# Nanobody mutations against an Aha1-like domain

The target is Activator of Hsp90 ATPase homologue 1/2-like C-terminal domain-containing protein.

Target sequence: MGFPDRIERTVELAHPPEKVWTAITTAEGLGTWFGNEARIDLRPGGEAWLRWDEGGSQQLRVERVERPRIFGFTWQIYGLPAEDPRRTYVEFTLEPTGAGTRLTVVETGFAQLADDEHKTAHSGNVDGWAQELGELVTYLDAA

Starting nanobody, numbered sequentially along the chain: QVQLQESGGGLVQPGGSLRLSCAASGTNIGGKHMGWYRQAPGKERELVASILPFVPPYYAESVEGRFTISRDNVKNTLYLQMNSLKPEDTAMYYCRDVKSDSWGQGTQVTVSS

Computed backbone of the complex, before any changes:
């Protein structure tokens, strides 16, 4: 078994898929729960960007848009120089659960990294997804 | 309720080192946007360093290369390692949970001969 390529995290949301979709695919949503400011061209090949107040930014490329079920993008790998061309792929999947939604985030591509780079990027993003999915719950509950 | 408690400040000579700690309760700091700020006498509070999900830590230009922000998720504690300290680093240092805008009470760092 090689190094883990994958992060997977599922959350149960008490909100319909259309509301969850809007939160994860619009500048207003992403710029509130995920970052502090966002821009997104929501189409395959579109560019997106996130910025954190008193922090850095992330550039994304939109890869999949299958409203309201699948949203996928590639982005820079945590711990690597900004010019490094390697990317991981993130995919959100929304599954209706009655009045709510089961949201799964999967990030893949960590196996392309050497041991020390892998440890930094994978563990950092495991922690990041745990935190930011909690922020998504808070955002949706307040909206 | 998020509660933050700084420690580790003190008096140190120029060129010395200190490590500040910020113990958190009421939240898990792993993956959170956390920051260290400082306020010198007669000046406004300023960002020193921040640690965020998904991007590298950010440092103010005046401390880059000398200070390192980090965290220990088991101890639920944020750290600021301060090396090569200068008199201009003298300030009250605060930790902050950026999203909740929660602040600690601060710890004093004094750099003088």
């Amino acid at each position: 078994m090689g190094f883990p390529d994958r992060i997977e995290r599922t959350v149960e949301l008490a909100h319909p898929p259309e509301k969850v979709w809007t939160a994860i695919t619009t500048a207003e949503g992403l710029g509130t729960w995920f970052g502090n400011e966002a821009r997104i061209d929501l189409r395959p090949g579109g560019e997106a960007w996130l910025r954190w107040d008193e922090g850095g930014s992330q550039q994304l490329r939109v890869e999949r848009v299958e409203r309201p079920r699948i949203f996928g993008f590639t982005w820079q790998i945590y711990g690597l120089p900004a010019e490094d061309p390697r990317r991981t792929y993130v995919e959100f999947t929304l599954e209706p659960t009655g009045a709510g939604t089961r949201l799964t985030v999967v990030e893949t591509g960590f196996a392309q990294l050497a041991d020390d780079e892998h440890k930094t990027a994978h563990s950092g993003n495991v922690d990041g997804w745990a935190q930011e999915l909690g922020e998504l719950v808070t955002y949706l509950d307040a909206a | 309720q998020v509660q933050l408690q700084e420690s580790g400040g003190g008096l140190v000579q120029p060129g010395g080192s200190l490590r500040l700690s910020c113990a958190a309760s009421g939240t898990n700091i792993g993956g959170k946007h956390m920051g260290w700020y400082r306020q010198a006498p007669g000046k406004e509070r300023e960002l020193v360093a921040s640690i965020l999900p998904f991007v590298p830590p950010y440092y103010a230009e005046s401390v880059e290369g000398r200070f390192t922000i980090s965290r220990d998720n088991v101890k639920n504690t944020l750290y600021l390692q301060m090396n090569s300290l200068k008199p201009e680093d003298t300030a009250m240092y605060y930790c902050r949970d950026v999203k909740s805008d929660s602040w600690g009470q601060g710890t004093q760092v004094t750099v003088s001969s």

All structures and binding effects here are model predictions, and experiments might show something different.

## 1. Variant K32Q

Q: What happens when the binder's CDR1 lysine 32 becomes glutamine?

A: K32Q is predicted to be harmless, and the starting sequence remains the working design. The lysine rests against target Q131, whereas glutamine hydrogen-bonds to it, and several other contacts rearrange. The positive charge appears dispensable.

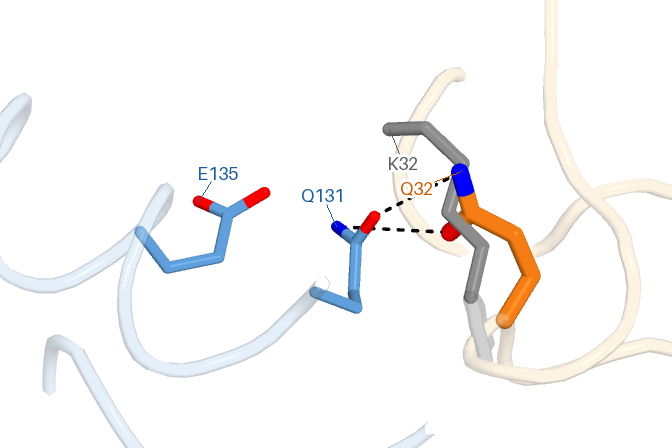
K32Q beside target Q131 and E135, with the old side chain gray, the new one orange and target residues blue. Only one of the repeated predictions is pictured each time, with dashes for its possible hydrogen bonds; the text counts only contacts that most of the models share.

## 2. Variant Y58N

Q: How does asparagine compare with tyrosine at CDR2 position 58?

A: Y58N scores about level with the working design and is not kept. Both side chains lie against target G55, so this contact does not seem to need an aromatic ring.

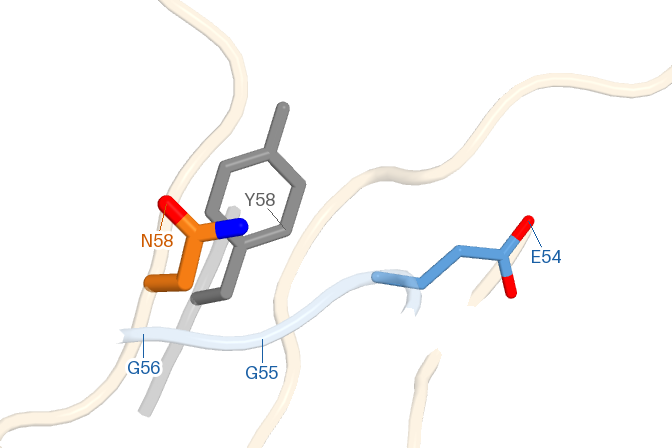
Y58N with target E54, G55 and G56.

## 3. Variant H33L

Q: What follows from replacing CDR1 histidine 33 with nonpolar leucine?

A: H33L leaves predicted affinity about the same and is set aside. A hydrogen bond to the backbone of target D53 gives way to packing against target E54. The pose shifts: binder I51 and P53 gain contacts while binder K32, Y37 and L52 lose some, and these changes may cancel.

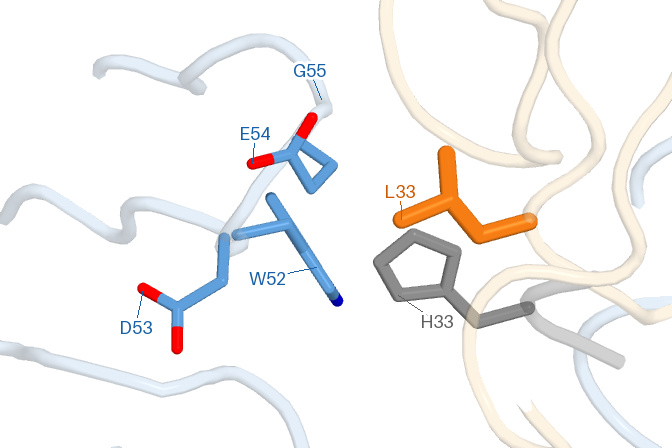
H33L with target W52, D53, E54 and G55.

## 4. Variant G30A

Q: What does adding a methyl group at CDR1 position 30 do?

A: G30A is predicted to be helpful and joins the working design. Glycine only grazes target D127 and Q131, while alanine settles against D127, in a helix. This small contact, perhaps with a stiffer loop, seems to outweigh losing the hydrogen bond from binder H33 to the target D53 backbone.

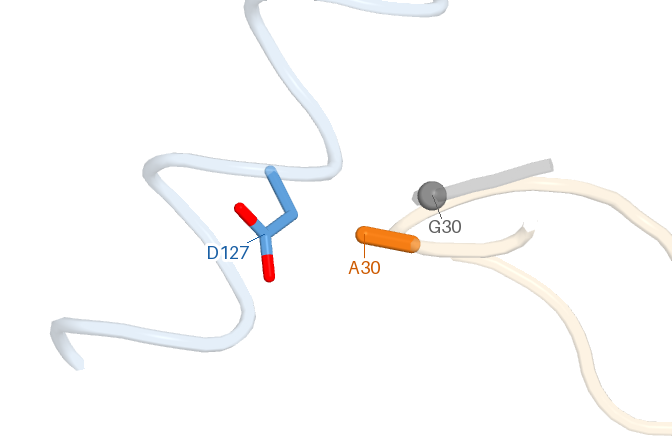
G30A next to target D127.

## 5. Variant Y58R

Q: How does a positive charge fare at CDR2 position 58?

A: Y58R is predicted to be harmless, but is not adopted. Tyrosine touches target E54 and G55; arginine keeps only G55 and forms no salt bridge with E54. Binder H33 gains a hydrogen bond to the target E54 backbone. Placing a charge near an acidic residue does not ensure that they pair.

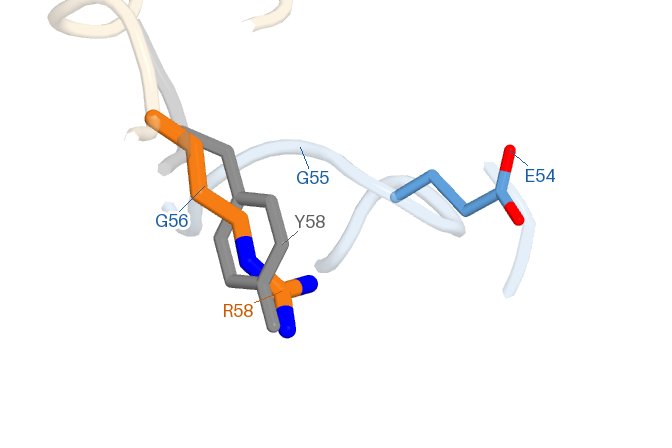
Y58R with target E54, G55 and G56.

## 6. Variant V55T

Q: What if CDR2 valine 55 becomes threonine, similar in shape but polar?

A: With V55T, predicted affinity hardly moves, and valine stays. Valine contacts target W52, S57 and Q58, whereas threonine retains just W52. The contacts with S57 and Q58 therefore appear to contribute little.

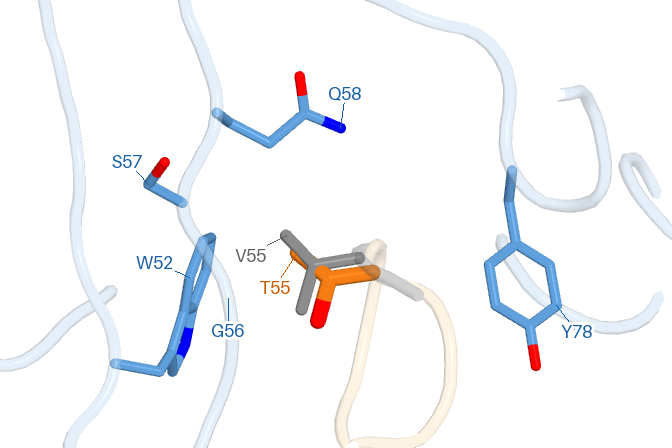
V55T with target W52, G56, S57, Q58 and Y78.

## 7. Variant G31L

Q: What is the effect of leucine in place of CDR1 glycine 31?

A: G31L is predicted to destabilize the complex and is dropped. Glycine lightly brushes target D127, G128 and Q131, while leucine presses against D127 and Q131. Other contacts appear too, but binder Y37, L52 and P53 lose their packing with target E54, G55 and E132, respectively. Bulk beside this helix may push the binder out of a better fit.

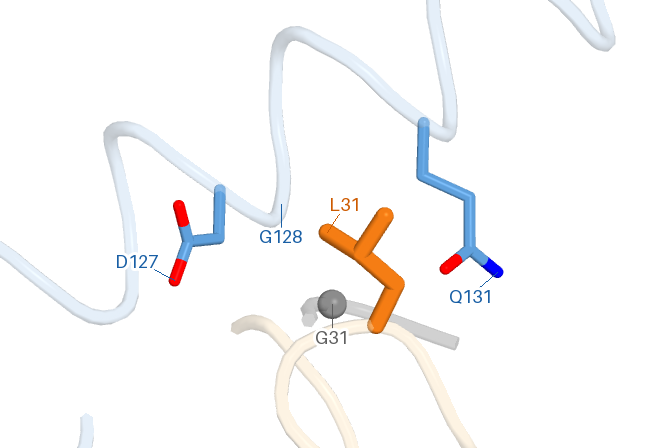
G31L with target D127, G128 and Q131.

## 8. Variant G31H

Q: How does histidine fare at the same binder position?

A: G31H is far less likely to bind, by the model, and glycine stays. The variant cannot be placed reliably on the target, so there are no new contacts to interpret. Together with leucine, it suggests that position 31 needs glycine's small size or backbone freedom.

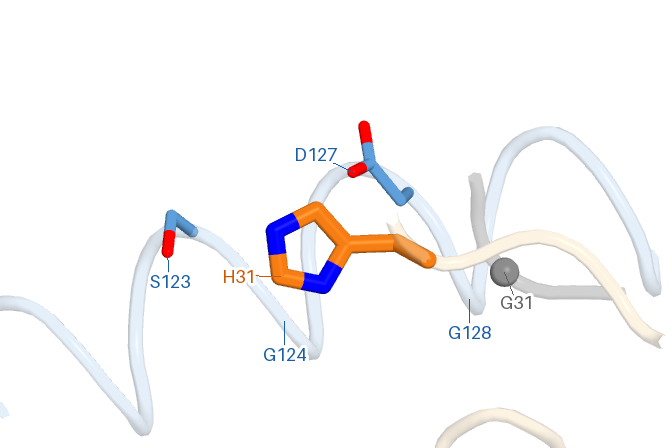
G31H with target S123, G124, D127 and G128.

## 9. Variant L52F

Q: What happens when CDR2 leucine 52 becomes phenylalanine?

A: L52F increases predicted affinity and is carried forward with G30A. Leucine touches target W52 and G55, and phenylalanine reaches E54 and G56 as well. A flat ring plausibly suits this stretch, where glycines leave the backbone accessible. Binder P53 gains contact with target W52 and binder H33 regains its bond to target D53, though binder F54 loses its backbone hydrogen bond to target Q58.

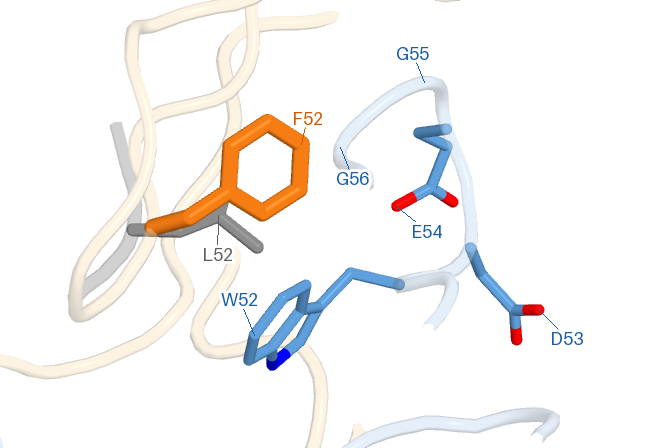
L52F with target W52, D53, E54, G55 and G56.

## 10. Variant S50G

Q: What comes of removing the side chain of CDR2 serine 50?

A: S50G scores below the working design and is discarded. Serine makes only slight contact with target E54, and glycine has no consistent partner. Binder Y37 loses its hydrogen bond and packing with E54, and binder H33 its bond to target D53, although binder F54 bonds to target Q58 again. Serine may help organize its neighbors, or glycine may loosen the backbone.

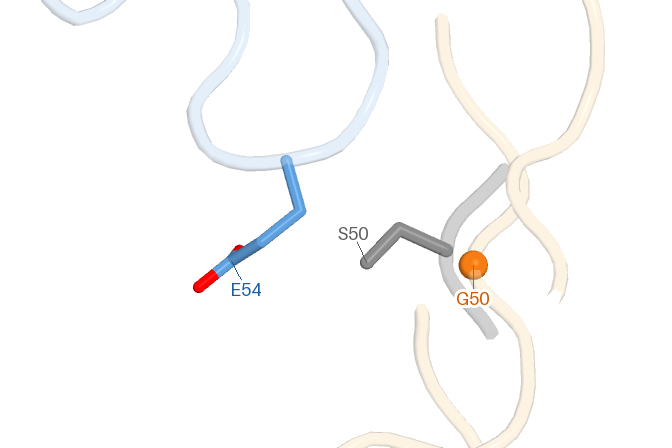
S50G near target E54.

## 11. Variant V98A

Q: What comes of trimming CDR3 valine 98 to alanine?

A: V98A is predicted to stabilize the complex and enters the working design. Valine only skims target E54, and alanine makes no lasting target contact. The benefit is probably indirect: binder H33 now packs against target E54 and binder K99 against target E135, although K99 gives up a hydrogen bond to the target W33 backbone.

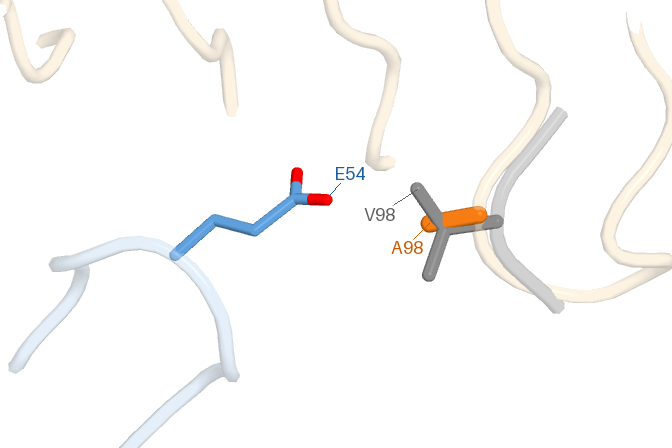
V98A near target E54.

## 12. Variant F54W

Q: How does tryptophan compare with phenylalanine at CDR2 position 54?

A: F54W is predicted to be very harmful, so phenylalanine stays. Both rings sit among target F34, W52, W75, N125, G128, W129 and E132, and the only loss is binder P53's contact with E132. The contacts do not explain so large a drop. This largely aromatic pocket may be too tight for the bigger ring.

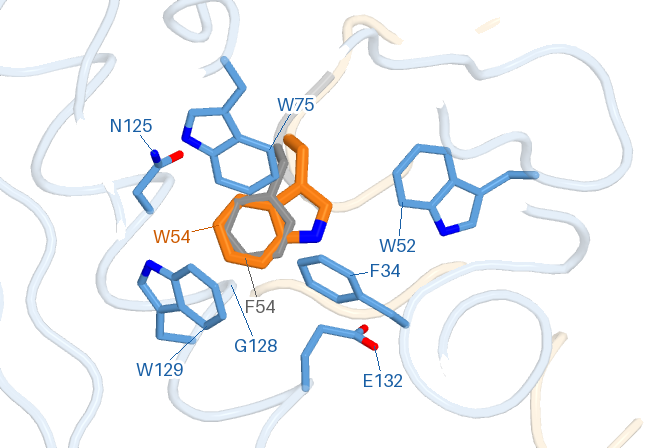
F54W among target F34, W52, W75, N125, G128, W129 and E132.

## 13. Variant F52L

Q: With binder A98 in place, what does returning CDR2 position 52 to leucine do?

A: F52L decreases predicted affinity and is not kept. Leucine holds on to target W52 and E54 but loses G55 and G56, and binder H33 leaves target D53 and E54 for E132. New hydrogen bonds from binder K32 and S50 apparently do not compensate, which again points to the value of the ring's broad coverage.

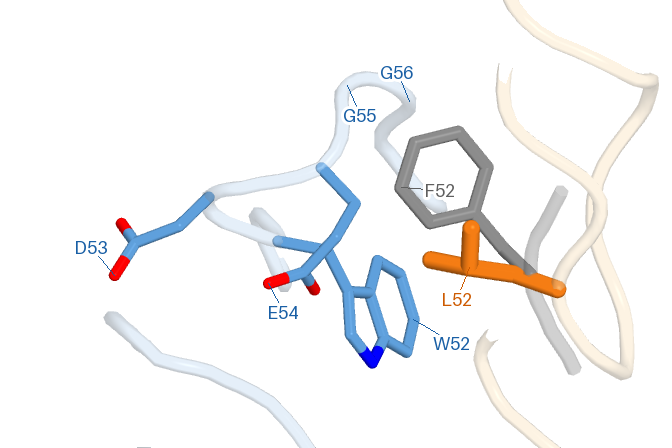
F52L with target W52, D53, E54, G55 and G56.

## 14. Variant P53V

Q: What if valine replaces CDR2 proline 53?

A: P53V scores far below the working design, which keeps its proline. Proline contacts target W52 and E132, while valine trades W52 for G128. Despite some gains elsewhere, binder A30, H33 and Y37 lose contacts with target D127, D53 and E54, respectively. Proline's constrained backbone may shape the loop that carries binder F52 and F54.

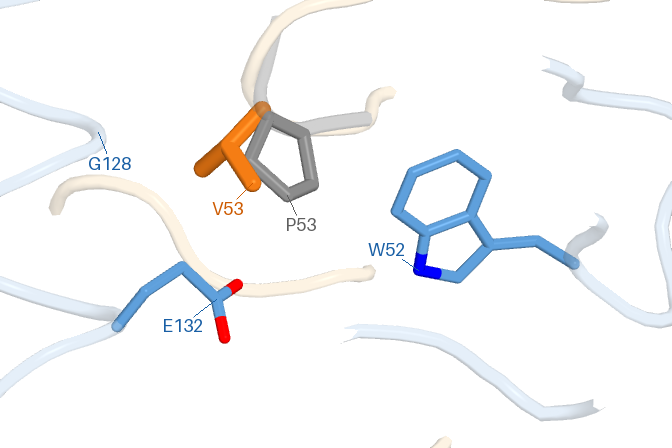
P53V with target W52, G128 and E132.

## 15. Variant H33I

Q: How does isoleucine fare in place of CDR1 histidine 33?

A: H33I is predicted to be harmless, and the working design is unchanged. Histidine hydrogen-bonds to target E54 and the D53 backbone, whereas isoleucine packs against target W52 and E54. Binder Y37 lets go of E54, while the backbones of binder N28 and A30 gain bonds to target Q131. These exchanges may balance, so losing Y37's contacts need not be costly in itself.

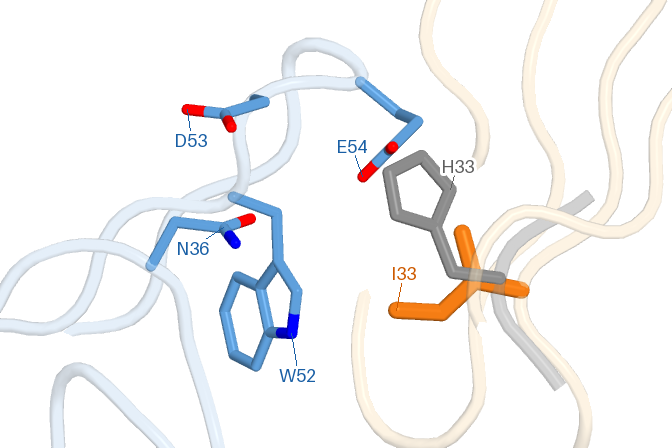
H33I with target N36, W52, D53 and E54.

## What this target wants from a binder

The best design carries G30A, L52F and V98A. It scores far above the start, with a confidently predicted interface.

Final sequence: QVQLQESGGGLVQPGGSLRLSCAASGTNIAGKHMGWYRQAPGKERELVASIFPFVPPYYAESVEGRFTISRDNVKNTLYLQMNSLKPEDTAMYYCRDAKSDSWGQGTQVTVSS

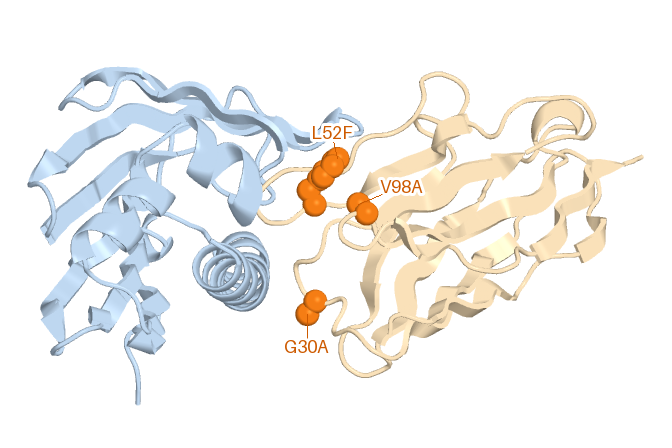
The final complex, with the target pale blue, the binder pale orange and the G30A, L52F and V98A side chains as orange spheres.

The predictions favor an interface built on binder F52, P53 and F54 in CDR2. Position 52 does better with a flat ring over target W52 and E54 to G56, position 53 with rigid proline, and position 54 with phenylalanine in the aromatic pocket.

Beside the target helix bearing D127 and Q131, they favor small binder residues: alanine at 30 and glycine at 31. Alanine is also preferred to valine at 98, perhaps because it lets neighbors settle.

Target E54 is surrounded by hydrogen bonds from binder H33, Y37 and S50, packing from L47 and a salt bridge from R96, while binder K99 pairs with target E135. Of these binder residues, only H33 and S50 are varied, so the importance of the others is untested.

Binder positions 32, 33, 55 and 58 tolerate the mutations tried, without predicted gain. The predictions disfavor bulk at 31, glycine at 50, leucine at 52, valine at 53 and tryptophan at 54.